Shaping a minibinder for a four-helix bundle copper-binding protein

The surface this binder covers is mostly helical, with alanines and a leucine bordered by glutamates and lysines. It belongs to a four-helix bundle copper-binding protein from Colwelliaceae. All structures here are computed, so every effect on binding is a prediction rather than a measurement.

Target sequence: MSDELKSDTKARRNLLKGLLATSAVMAAAPVLSAQDHSHHHHQMTKINKALVNIANECTQHGDECIDHCIELFKSGDTTVARCAETVNEMIVMCHALAKMGTYQSEQLVAVAKICIDVCEVCAEECGKHSKHPQCKACEASCLECIEECKKIIS

Starting binder, 94 residues: QIRISESVNSSGIEILEAEQLDENRVLLIVRDENGNIYEEIIEDLPPSRILEVRAFNTSSGLAYKIRYYNLDTGSEWAVLYFAERDLKIFFRLN

Predicted starting complex, target first:
Amino acid sequence: MSDELKSDTKARRNLLKGLLATSAVMAAAPVLSAQDHSHHHHQMTKINKALVNIANECTQHGDECIDHCIELFKSGDTTVARCAETVNEMIVMCHALAKMGTYQSEQLVAVAKICIDVCEVCAEECGKHSKHPQCKACEASCLECIEECKKIIS
Amino acid sequence: QIRISESVNSSGIEILEAEQLDENRVLLIVRDENGNIYEEIIEDLPPSRILEVRAFNTSSGLAYKIRYYNLDTGSEWAVLYFAERDLKIFFRLN
């Protein structure tokens, strides 16, 4: 359907030259700098915490996406069936990811590698159904999970 | 200070700076995939302290994820803002 055009007036991008490029220096640091003082107990926890947080967001959005898919099935619309299958697989793997990240499991890297593949398929399938907000949010969470998993495997 | 998270690899979009303008608005300075630098002002947020921002492309276009502390409830939230759709999806974090 037609989109709300309010965003064109509120979120209009402004082309900026020169002035803002000169102040781009401050926030560029990827800041795990708090690690320098107590590296052996905070470095691993902070990286795992980001992964755990994203994995939990994935399960949250995945559950909402499945609930929406079920409502579509009840109405006779089965077009999201493959999406629902991939979301179910993603939910299982993200639960494992969150647990293993929390406990700092020696198996975390292996699970993270598998989760990249699972989340890639899930993001692709959810993206095909982006007219549903639940699928948009699930896709976004899958994309972030892939990025955090890549940090875990180096 | 607002943390700027790394963009998702394939996006080509980069947040260069983030500044909270007031409790309801955040200004982002963004570089697109063509190298153009833009100002993005994200409005109509609940009263908040912005904690972290991230940008990435989705199949629905450019999305910003903004993690914030809700000043009214004292809880941590995020919003997914799909800029081309002017669509915000809010969710609580733990």

The binder lays a sheet across the helices. Its F56 and L80 cover the area around target A140, while its R54 and K65 form salt bridges with target glutamates. Each candidate is made from the working design, the best so far, and compared with it.

Can a candidate with L to P at position 16 out-bind the starting design? No, it is predicted to fall far short. Binder L16, in the first strand, has no steady contact with the target, yet with proline no reliable complex emerges. Proline lacks the backbone hydrogen that strands use to pair, so it may damage the fold.

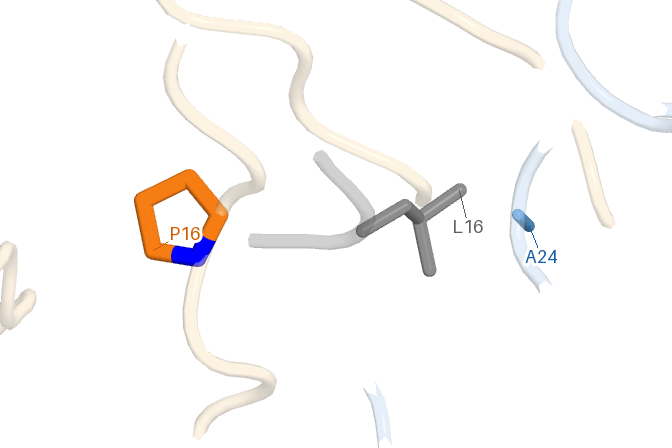
L to P at position 16 with target A24; old side chains are gray, new ones orange and target residues blue. Here and below, any dashes link polar atoms that lie close in one sampled model; the text counts only contacts that most of the models share.

Does F to I at position 56 reduce the binder's hold on the target? No, the predicted hold becomes far firmer. From the fourth strand, both side chains rest against target A140, L143 and E144. The binder shifts, however, bringing its N9 against target L143, its T58 against A140 and its I89 against A137. Smaller and well suited to strands, isoleucine probably lets the sheet settle more snugly. The swap enters the working design.

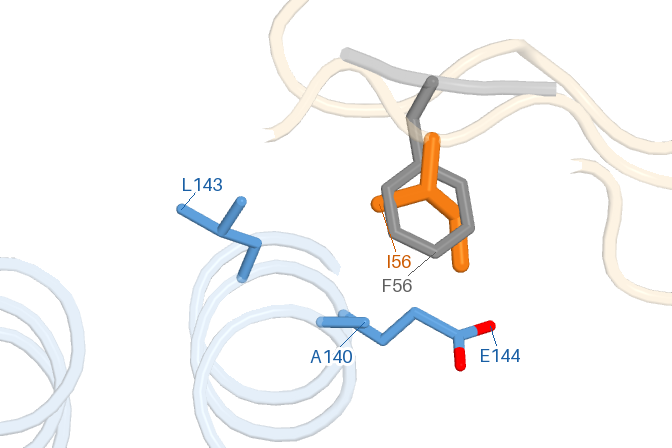
F to I at position 56, with target A140, L143 and E144.

Is binding better after F to W at position 82, or not? It is predicted to be far worse. Either ring, projecting from the sixth strand, leans on target K136, but with tryptophan the binder moves. The extra bulk may be hard to accommodate, though the contacts alone do not explain the loss.

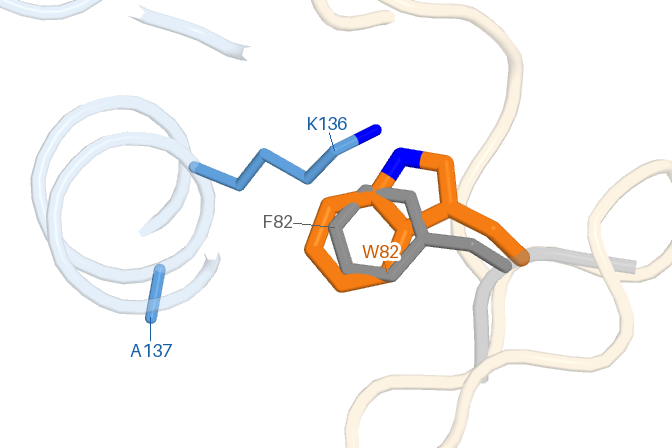
F to W at position 82, with target K136 and A137.

Can N to K at position 57, together with L to M at position 80, beat the working design? Yes, modeled binding improves, and both swaps are kept. Binder position 57, in the fourth strand, only grazes target L143 either way. In the sixth strand, M80 retains leucine's contacts with target A137 and A140 and also reaches H61. Binder R85 gains a hydrogen bond to the backbone of target S130. Methionine's flexible reach is a plausible cause, but neither swap is tested alone.

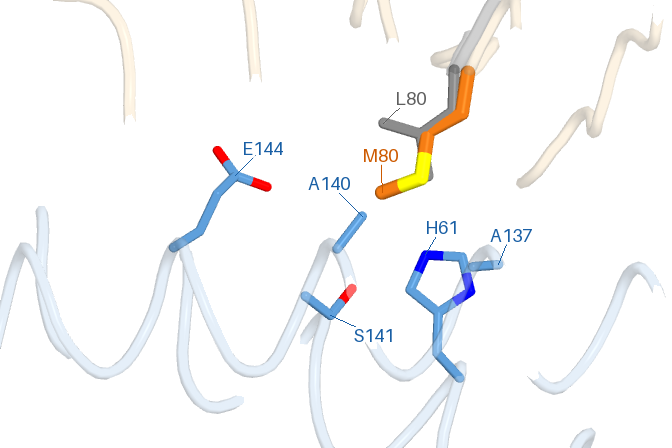
L to M at position 80, with target H61, A137, A140, S141 and E144.

Does S to F at position 59 loosen the binder's hold? Yes, the computed hold is greatly reduced. This loop serine hydrogen-bonds to target E139 through both backbone and side chain. Phenylalanine keeps only the backbone bond and lies against target E124 and E139, while the binder shifts and its T58 meets E139. A greasy ring is probably a poor substitute for a hydroxyl among these acids.

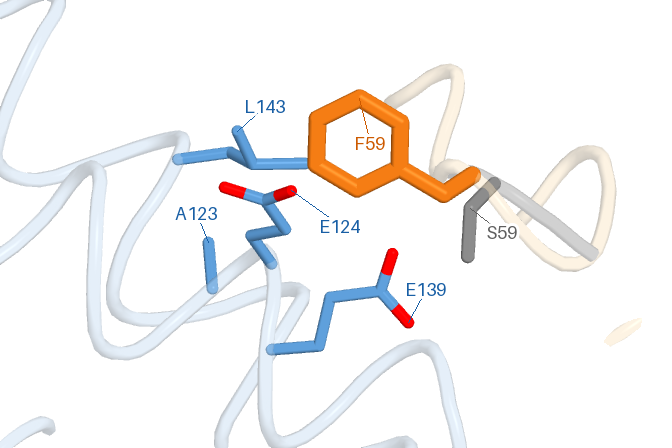
S to F at position 59, with target A123, E124, E139 and L143.

Is binding better after N to T at position 9 and F to L at position 91? No, it is predicted to be about the same, and neither swap is kept. The binder's loop residue 9 loses its contact with target L143, while its M80 gains one with S141. In the seventh strand, leucine covers target E57, Q60 and H61 as phenylalanine does, suggesting that an aromatic ring is not essential there.

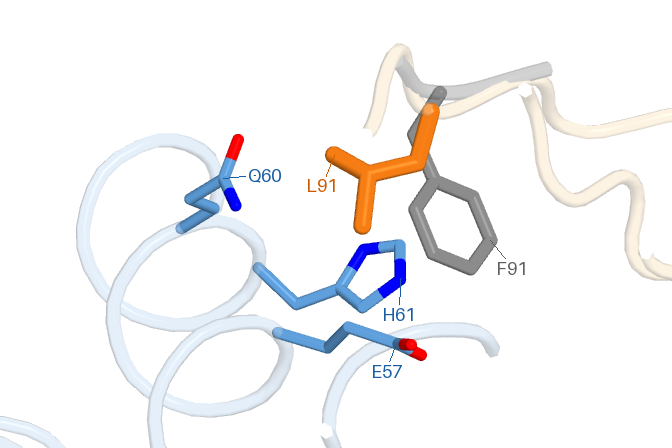
F to L at position 91, with target E57, Q60 and H61.

Can R to M at position 54 with K to D at position 57 out-bind the working design? No, the prediction falls far short, with no dependable placement on the target. Binder R54, in the fourth strand, forms salt bridges with target E144 and E148, which neutral methionine cannot do. Binder K57 only brushes target L143, but aspartate adds negative charge near an acidic surface. Either swap could contribute.

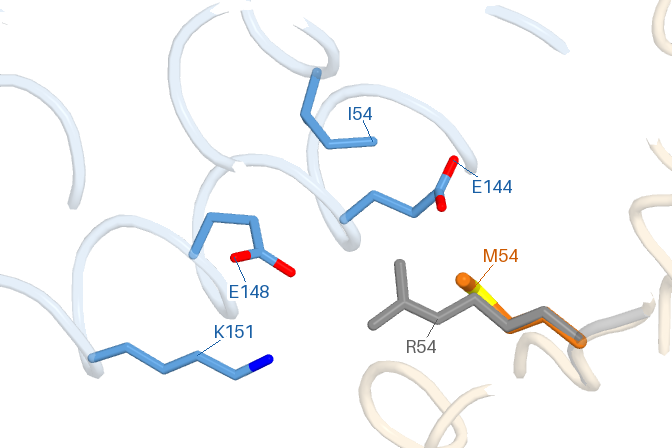
R to M at position 54, with target I54, E144, E148 and K151.

Do K to F at position 65 and F to N at position 91 weaken the hold? Yes, the expected hold is far weaker, and the binder's placement becomes uncertain. Binder K65, in the fifth strand, bridges target E57 and E144, and phenylalanine offers them no charge. Small, polar asparagine may also cover target E57, Q60 and H61 less well than binder F91 does. The two effects cannot be separated.

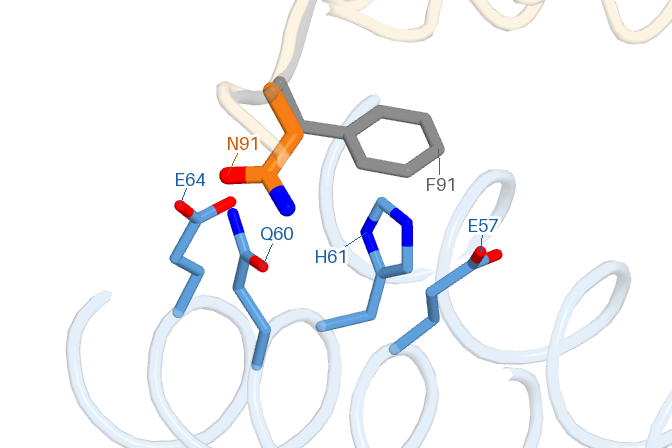
F to N at position 91, with target E57, Q60, H61 and E64.

Is binding better after I to P at position 56, or not? It is computed to be far worse. Isoleucine sits against target A140, L143 and E144, whereas proline yields no convincing complex. It likely distorts the strand as well as giving up packing at the center of the interface.

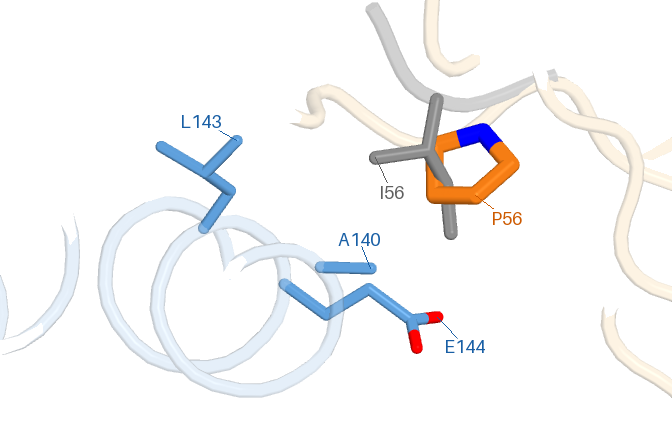
I to P at position 56, with target A140, L143 and E144.

Can I to L at position 56 plus T to S at position 58 outdo the working design? No, it is predicted to trail by a wide margin. Leucine still meets target A140, L143 and E144, but serine only skims E139 and L143, where threonine presses against A140 and L143. The binder shifts: its I89 gains target K136, but its M80 loses A137, its R85 loses S130 and its L87 loses P133. Both swaps remove a branch next to the backbone, which may help seat the fourth strand.

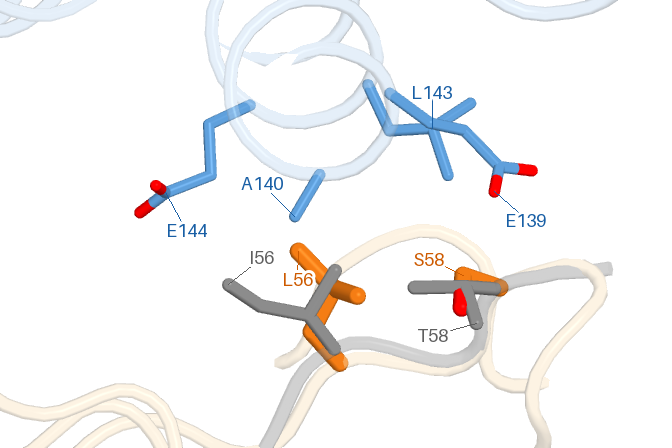
I to L at position 56 and T to S at position 58, with target E139, A140, L143 and E144.

Does L to Y at position 87 reduce the hold? No, the modeled hold is essentially unaffected, and leucine stays. From the seventh strand, leucine touches target P133 and K136, while tyrosine makes only glancing contact with K136. Binder R85 also loses its bond to target S130. These contacts apparently matter little, or their loss is offset in some unseen way.

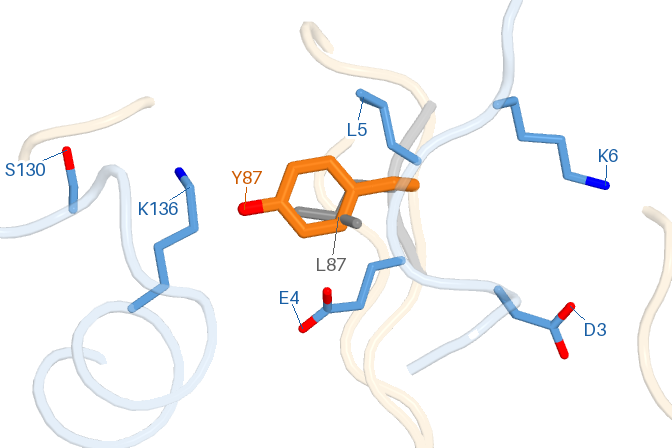
L to Y at position 87, with target residues including S130 and K136.

Is binding better after I to K at position 56? No, it is predicted to be much worse, with no trustworthy bound arrangement. Although target E144 is close, isoleucine also covers the nonpolar A140 and L143. Burying a charge there probably costs more than a salt bridge could repay.

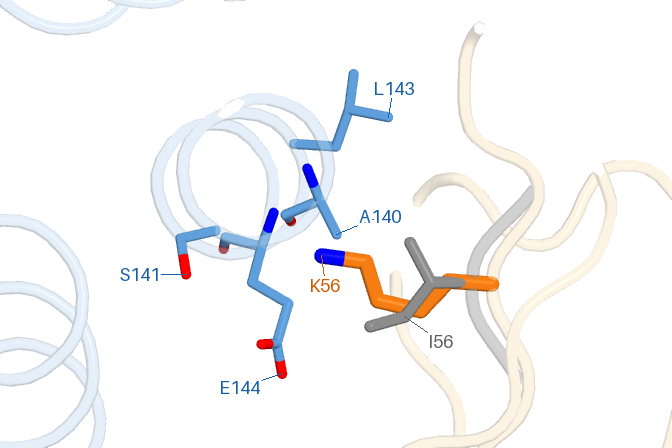
I to K at position 56, with target A140, S141, L143 and E144.

Can K to L at position 65 with F to M at position 91 out-bind the working design? No, it falls far short in the prediction, and the binder cannot be placed reliably. Leucine cannot replace lysine's salt bridges to target E57 and E144, while methionine removes the ring beside target E57, Q60 and H61. Since binder position 91 accepts leucine in an earlier candidate, losing K65 is the likelier cause, though no candidate isolates it.

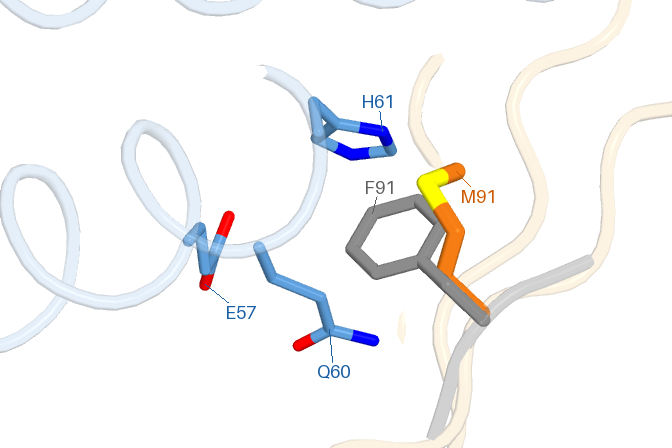
F to M at position 91, with target E57, Q60 and H61.

Does R to Y at position 54 lessen the binder's hold? Yes, the predicted hold drops sharply. The salt bridges to target E144 and E148 disappear, tyrosine scarcely reaches E147, and the binder sits differently. This single swap suggests that arginine's charge pairing helps position the binder, despite the like charge of target K151 nearby.

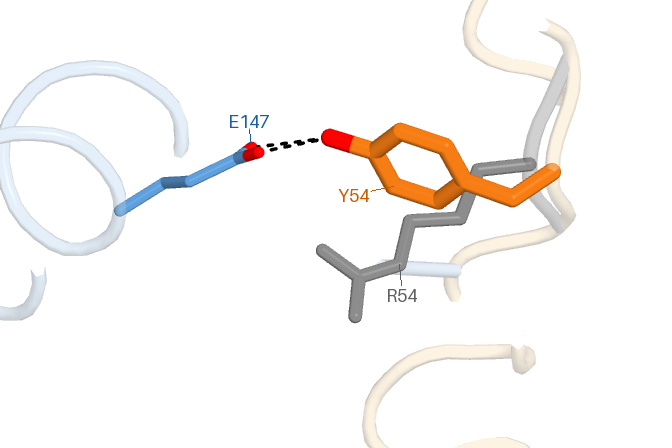
R to Y at position 54, with target E147.

Is binding better after R to D at position 85, or not? Better, yes, as modeled, and the swap is kept. In this binder loop, arginine bonds to the backbone of target S130 but puts a positive charge near target K136. Aspartate instead forms a salt bridge with K136, and the binder shifts. Turning repulsion into attraction seems to outweigh the lost hydrogen bond.

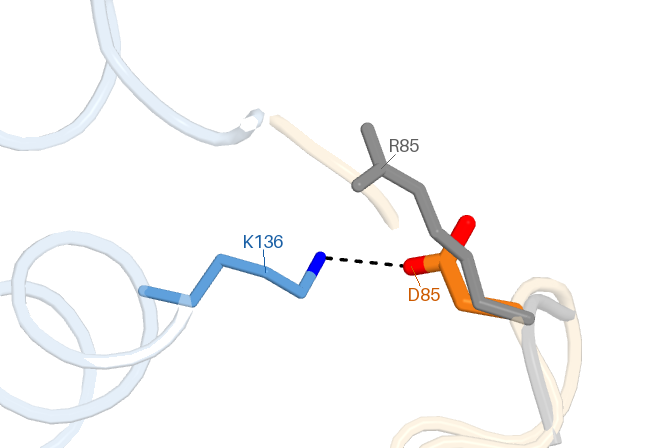
R to D at position 85, with target K136.

The best design overall carries I56, K57, M80 and D85, and is predicted to bind far better than the start.

Final sequence: QIRISESVNSSGIEILEAEQLDENRVLLIVRDENGNIYEEIIEDLPPSRILEVRAIKTSSGLAYKIRYYNLDTGSEWAVMYFAEDDLKIFFRLN

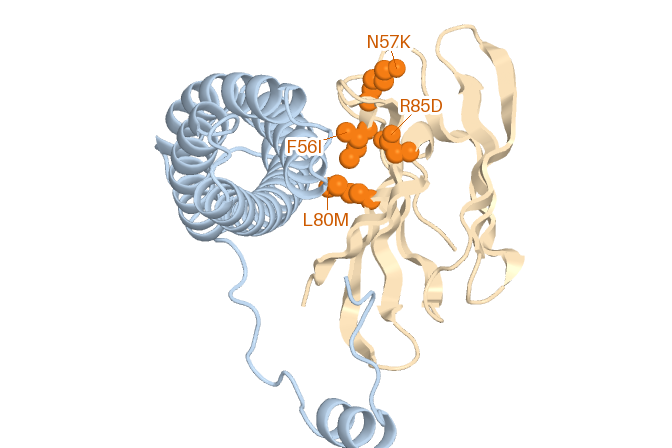
The final complex, with the target pale blue, the binder pale orange and side chains that differ from the start as orange spheres.

Against this target, the predictions favor compact central packing surrounded by complementary charges. Over target A140 and L143, they prefer isoleucine at binder position 56, with threonine at 58. Methionine at 80, tested only alongside K57, extends the packing to target H61. Around that center, they favor binder R54 and K65 facing target E57, E144 and E148, binder D85 facing K136, and the small hydroxyl of binder S59 bonding to E139. Binder positions 87 and 91 appear to allow some variation. The predictions argue against proline in the strands, an aromatic ring or lysine at 56, added bulk at 59 or 82, and giving up the positive charge at 54 or, probably, 65.